The target is small ribosomal subunit protein uS17 from Anaeromyxobacter sp.

Target sequence: MERGNRKSRIGVVVSNKMAKTVVVKVERRVADPKYGKIVKRAEKYKAHDENNACQIGDKVRIVETRPMSKDKRWRIAETLEKAEV

Starting antibody Fv, numbered sequentially along each chain: VH: EVQLQESGPSLVKPSQTLSLTCSVTGDSVTRGFWSWIRKFPGNKLEYMGYIDSGGDTDYHPSLKSRISITRDTSKNQHYLQLSSVTTEDTATYYCANLFRHYWGEGTLVTVSA VL: DIVLTQSPATLSVTPGDSVSLSCRASQSVEAFLHWYQQKSHESPRLLIKYASESVSGIPSRFSGSGSGTDFTLSINSVETEDFGMYFCQQDSYLPSTFGGGTKLEIK

Computed backbone of the complex, before any changes:
Amino acid sequence: MERGNRKSRIGVVVSNKMAKTVVVKVERRVADPKYGKIVKRAEKYKAHDENNACQIGDKVRIVETRPMSKDKRWRIAETLEKAEV
Amino acid sequence: EVQLQESGPSLVKPSQTLSLTCSVTGDSVTRGFWSWIRKFPGNKLEYMGYIDSGGDTDYHPSLKSRISITRDTSKNQHYLQLSSVTTEDTATYYCANLFRHYWGEGTLVTVSA
Amino acid sequence: DIVLTQSPATLSVTPGDSVSLSCRASQSVEAFLHWYQQKSHESPRLLIKYASESVSGIPSRFSGSGSGTDFTLSINSVETEDFGMYFCQQDSYLPSTFGGGTKLEIK
């Protein structure tokens, strides 16, 4: 029986307007094999925020979860840094 | 500051259930992922599982039939139970929040007749 | 599970030597690779996070490099308090996994 490896990512909260849901922008640093330089790429994910505790600008860790809705397959695991005032 | 401390018996007989407590201060067990890790003789570390902010658990597949992680939010504690232990379960057990890199002091549990 | 392979298993050096410890992942963990030091009867101590980020309170002689599958912890001019076990850990995928460790000991 196969188990999927559940992914963990780090990003910044860019929207918290929905109940128990935030949008997290995740940047990834990957080496460009052609140029040998680090290149940034970004994606946005809907993540479950059970306590409605995230603020825009918070640096958070998200973890893949069983789908909670059609578009929500991630949840907030930790708030790593609070947004600057 | 966040502090974690393990407590429980240091000696368990084979076939019994190992029960440990992690007491958390400086943060709430209702936030984040609270994990158990063990270190075997010979220094091999094994991630055992966690309980998340919503109270859901996820366990390493090799332990899934024997492990239970629970919490008591009023005491700000989480718990490890490992049933049907053998001498191969002898290890130092740590509670941790690995995403934030907090570790407890660890407690040695010896499984011996 | 992501396997982390550390080498060498034991590294014997004289204080003042500079050393490098290797950690190789069975598949890419991006930069989600952390280095810990553990001395006898102590909990793990975080040295380097996210492959190369410094940690407050850790001497600057410790540095990390790498991404993807190949990672290195470097110690410039080893001091006597540096002897002990060193582990790498990944948290790009769950379950989180640890390397088998490198023992740094006095020659």

Nothing here is measured: all structures and effects on binding are a model's predictions.

## Round 1

Heavy-chain R100 rests against target E78, while light-chain L94 contacts target R6 and V63. What follows from R to H at position 100 and L to F at position 94?

The design scores far below the start, which remains the running best. It has no reliable pose, so contacts cannot explain the drop.

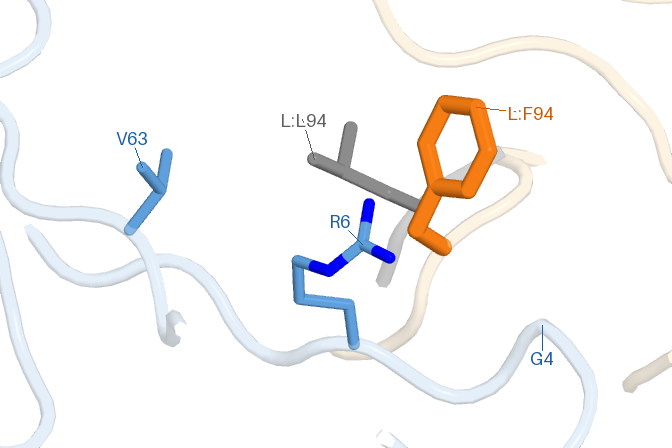
Light-chain L to F at position 94 near target G4, R6 and V63, with the old side chain gray, the new one orange and target residues blue. Dashes in these pictures mark polar contacts in a single prediction; the text goes by what most predictions agree on, which may be fewer bonds.

## Round 2

Heavy-chain S53 and D56 have no lasting target contacts. How do S to L at position 53 and D to Y at position 56 fare?

The modelled interaction gets stronger, making this the running best. L53 settles against target A77 and Y56 grazes target R75, although heavy-chain Y50 loses its hydrogen bond to target R6. The larger side chains probably cover previously unused surface.

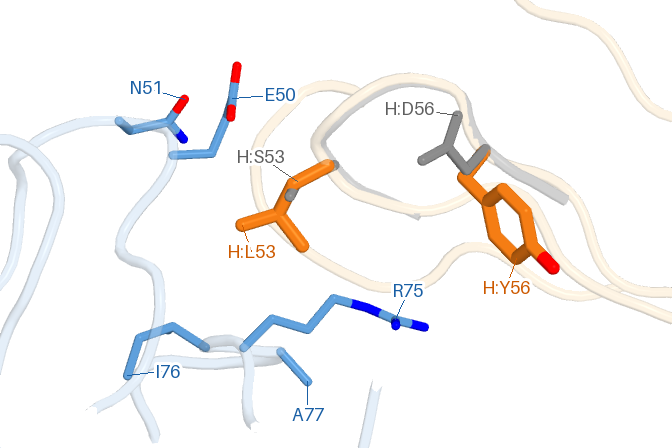
Heavy-chain S to L at position 53 and D to Y at position 56, near target R75 and A77.

## Round 3

Heavy-chain G32 skims target A77 and E78, and light-chain F32 lies against target R9, I10 and R61. What about heavy-chain G to L and light-chain F to K, both at position 32?

The result ranks far worse, and both mutations are dropped. L32 adds little contact, while K32 gives up the ring's packing and puts positive charge near target R9, plausibly causing repulsion.

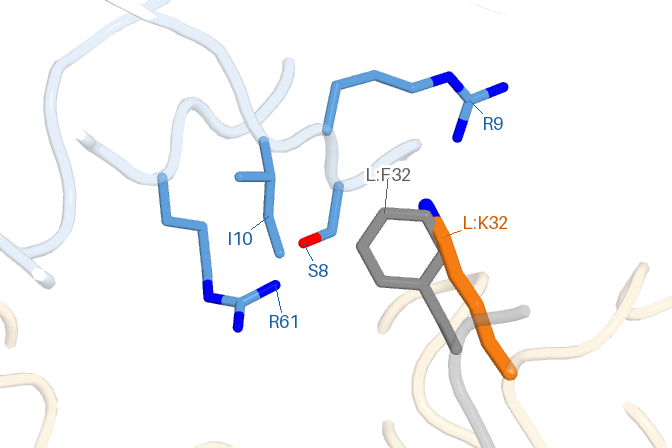
Light-chain F to K at position 32, near target R9, I10 and R61.

## Round 4

Heavy-chain R100 meets target E78, and light-chain S92 hydrogen-bonds with target S8, backbone to backbone. What comes of R to T at position 100 and S to Y at position 92?

This is a much poorer predicted binder, with no dependable pose, and is discarded. Both replacements of R100 accompany an uncertain pose, suggesting that arginine suits the acidic E78, though neither is tested alone.

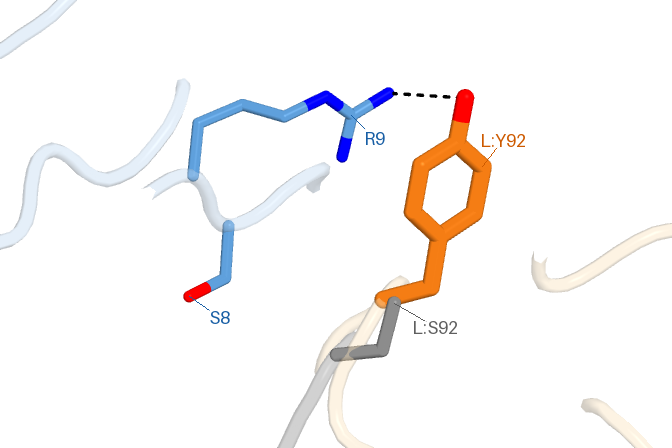
Light-chain S to Y at position 92, near target S8 and R9.

## Round 5

Light-chain F32 covers target R9, I10 and R61, while light-chain L94 touches target V63 and bonds to the R6 backbone. How do F to Y at position 32 and L to F at position 94 compare?

The design scores above the running best and replaces it. Y32 keeps the ring contacts and adds a hydrogen bond to the target I10 backbone, a likely benefit of its hydroxyl. F94 retains the backbone bond and leans on target R6 instead of V63. Its acceptance here casts further suspicion on heavy-chain H100 in round 1.

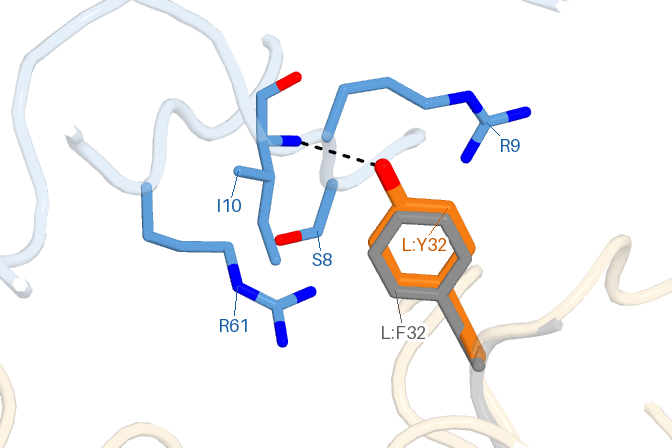
Light-chain F to Y at position 32, near target R9, I10 and R61.

## Round 6

Heavy-chain F33 sits on target V63 and A77, with a backbone hydrogen bond to E78. Light-chain D91 forms a salt bridge with target R61. What happens with F to W at position 33 and D to T at position 91?

The modelled interaction gets much weaker, so neither stays. W33 reaches more of the target, including R61, but T91 only brushes target S8 and R61. Losing the charge pair may outweigh the extra packing.

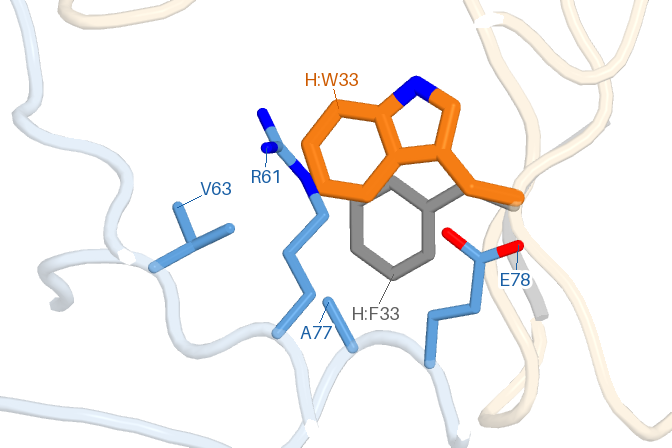
Heavy-chain F to W at position 33 near target R61, V63, A77 and E78, with the old binder overlaid on the new pose.

## Round 7

Heavy-chain D58 pairs with target R3 and R6, and heavy-chain N97 hydrogen-bonds to target E78. Where do D to E at position 58 and N to P at position 97 lead?

The design ranks far worse and is set aside. E58 holds only R6. P97 cannot donate a hydrogen bond and loses touch with E78, as do heavy-chain F33 and F99, so a disrupted hold on E78 is a likely cause.

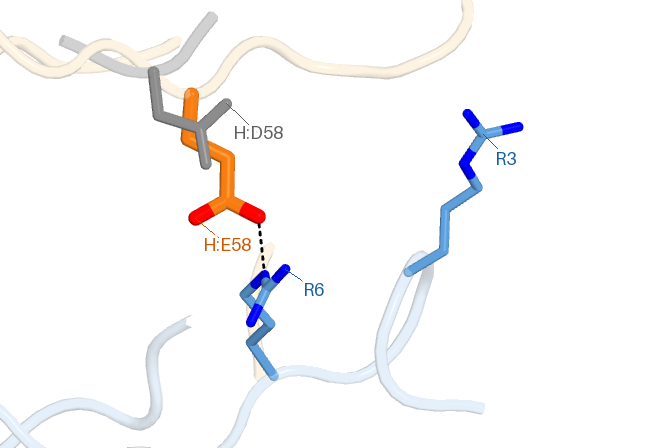
Heavy-chain D to E at position 58, near target R3 and R6.

## Round 8

Heavy-chain Y50 hydrogen-bonds to target R75, and light-chain D91 pairs with target R61. What is the effect of Y to M at position 50 and D to T at position 91?

The pair scores far below the running best, which stands. M50 has no hydroxyl and merely grazes R75, while T91 again forfeits the salt bridge. Both arginines probably need polar partners.

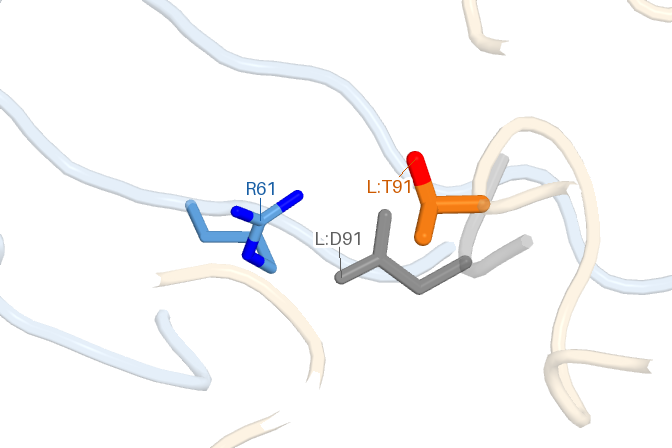
Light-chain D to T at position 91, near target R61.

## Round 9

Light-chain S92 hydrogen-bonds to target S8 and R9, and light-chain F94 lies along target R6. What do S to D at position 92 and F to W at position 94 bring?

They give a far poorer predicted binder and are left behind. The pose is too uncertain to interpret. As in round 4, a larger residue replaces S92, hinting that there is little room beside the target backbone.

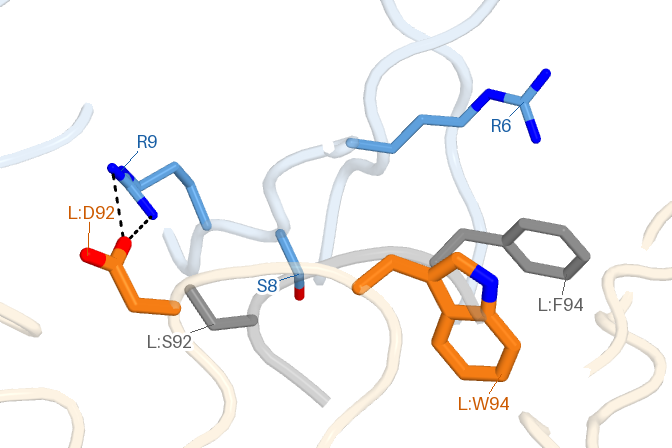
Light-chain S to D at position 92 and F to W at position 94, near target R6, S8 and R9.

## Round 10

Heavy-chain F33 and F99 both cover target V63 and A77, with F99 also reaching S8, R61 and E78. How does the design respond to F to D at position 33 and F to Q at position 99?

It ranks far worse, without a trustworthy pose, and both rings stay. Polar replacements presumably suit this hydrophobic patch poorly, and D33 might also repel target E78.

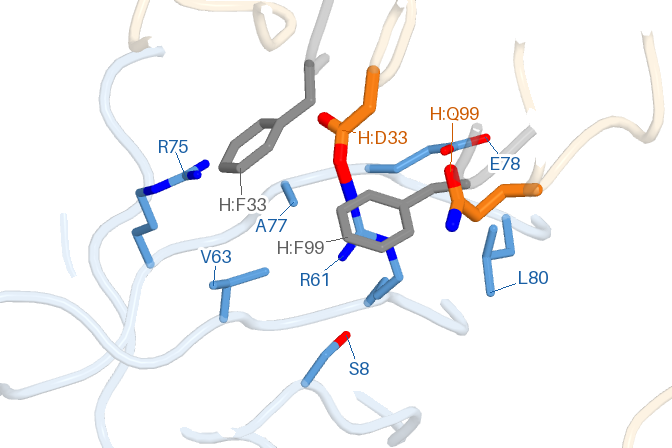
Heavy-chain F to D at position 33 and F to Q at position 99, near target V63, A77 and E78.

## Round 11

Heavy-chain G32 lightly touches target A77 and E78, while light-chain A31 has no regular partner. What results from G to S at position 32 and A to R at position 31?

The design is a better predicted binder and becomes the running best. S32 hydrogen-bonds to E78, which may favor a small donor over the leucine of round 3. R31 lies against target R29 despite their like charges. Neighboring contacts also rearrange, so neither mutation can claim the gain alone.

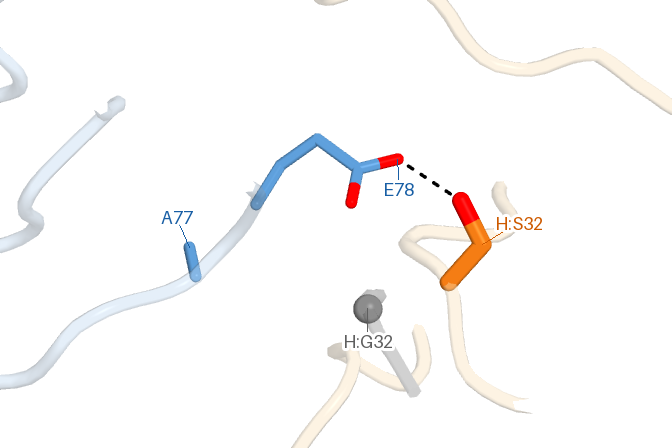
Heavy-chain G to S at position 32, near target A77 and E78.

## Round 12

Light-chain E30 forms salt bridges with target R9 and R28, and light-chain P95 skims target G4. What about E to Q at position 30 and P to Q at position 95?

The modelled interaction gets weaker, and neither is kept. Q30 scarcely reaches the arginines, and Q95 finds no stable partner. Since glutamine resembles glutamate in shape, the missing charge is a likely cause.

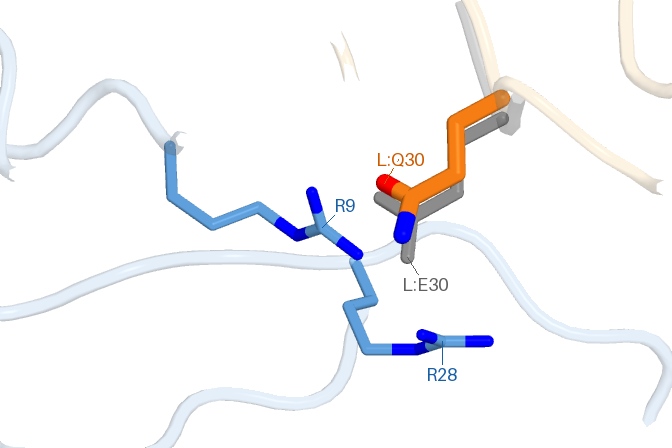
Light-chain E to Q at position 30, near target R9 and R28.

## Round 13

Heavy-chain S32 bonds to target E78, and heavy-chain F99 presses on target R61, V63 and E78. How do S to G at position 32 and F to L at position 99 turn out?

The design scores below the running best and is dropped. G32 loses the hydrogen bond and the smaller L99 misses V63. Heavy-chain R100 gains a salt bridge to E78, apparently too little to compensate.

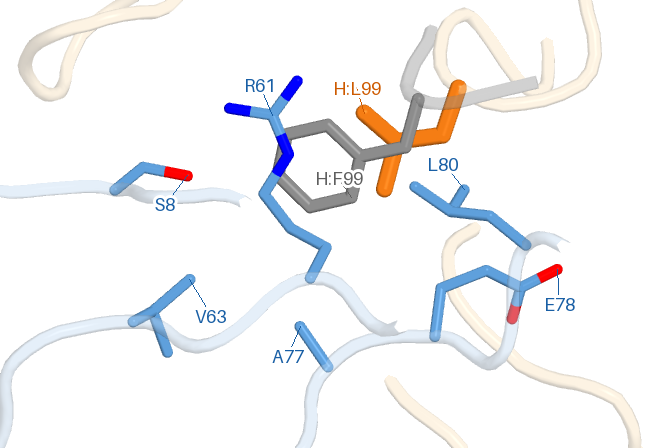
Heavy-chain F to L at position 99, near target R61, V63 and E78.

## Round 14

Light-chain Y93 rests on target N5 and K7, and light-chain F94 on target R6. What follows from Y to D at position 93 and F to I at position 94?

The variant ranks worse, leaving the running best unchanged. D93 gains a hydrogen bond to N5 and a salt bridge with K7, while I94 packs against target V63 instead of R6. These local contacts do not readily explain the decline, though heavy-chain F33 also loses target E78.

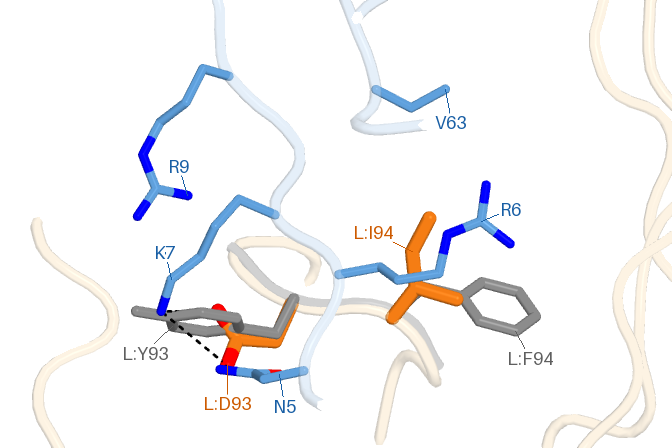
Light-chain Y to D at position 93 and F to I at position 94, near target N5, R6, K7 and V63.

## Round 15

Heavy-chain T57 grazes target R75, and heavy-chain D58 pairs with target R6. What comes of T to S at position 57 and D to P at position 58?

The modelled interaction gets far weaker, and both are discarded. Neither new residue holds the target, the pose moves, and heavy-chain Y50 loses R75. Proline removes the charge and restricts the backbone, either of which could contribute.

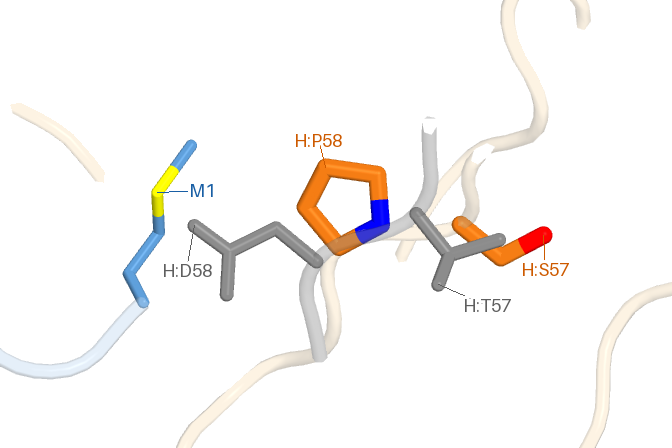
Heavy-chain T to S at position 57 and D to P at position 58 with target M1, the old binder overlaid on the new pose.

## What the target favors

The best design comes from round 11 and ranks far better than the start, with a confidently predicted interface. It carries heavy-chain S32, L53 and Y56 and light-chain R31, Y32 and F94.

Final sequence: VH: EVQLQESGPSLVKPSQTLSLTCSVTGDSVTRSFWSWIRKFPGNKLEYMGYIDLGGYTDYHPSLKSRISITRDTSKNQHYLQLSSVTTEDTATYYCANLFRHYWGEGTLVTVSA VL: DIVLTQSPATLSVTPGDSVSLSCRASQSVERYLHWYQQKSHESPRLLIKYASESVSGIPSRFSGSGSGTDFTLSINSVETEDFGMYFCQQDSYFPSTFGGGTKLEIK

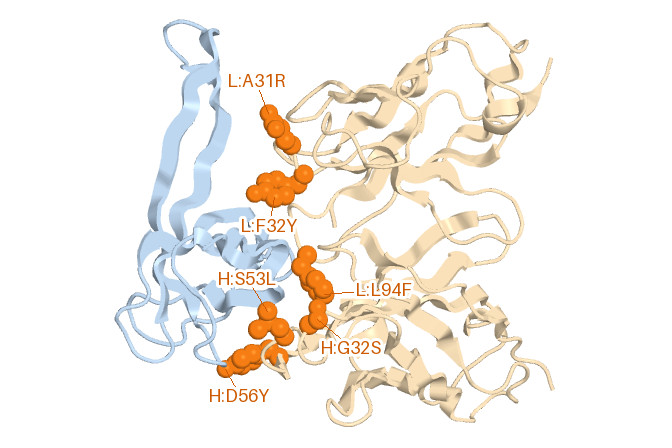
The final complex, with the target pale blue, the binder pale orange and side chains that differ from the start as orange spheres.

The predictions favor acidic partners for the target's arginines: light-chain D91 for R61, light-chain E30 for R9 and R28, and heavy-chain D58 for R6. Target R75 pairs with heavy-chain D52 and the hydroxyl of heavy-chain Y50. Target E78 suits donors at heavy-chain S32 and N97, with R100 alongside.

They also favor heavy-chain F33, L53 and F99 over target V63, A77 and E78, and heavy-chain Y56, which ends up against target H48, E50, M68 and R75. Along target residues 5 to 10, light-chain Y32, Y93 and F94 supply rings, while the small S92 bonds to the backbone.

Designs rank worse when they neutralize those acids, swap rings for polar residues, enlarge light-chain 92, replace heavy-chain R100 or put proline at heavy-chain 58 or 97. Because the mutations come in pairs, each single-position preference remains an inference.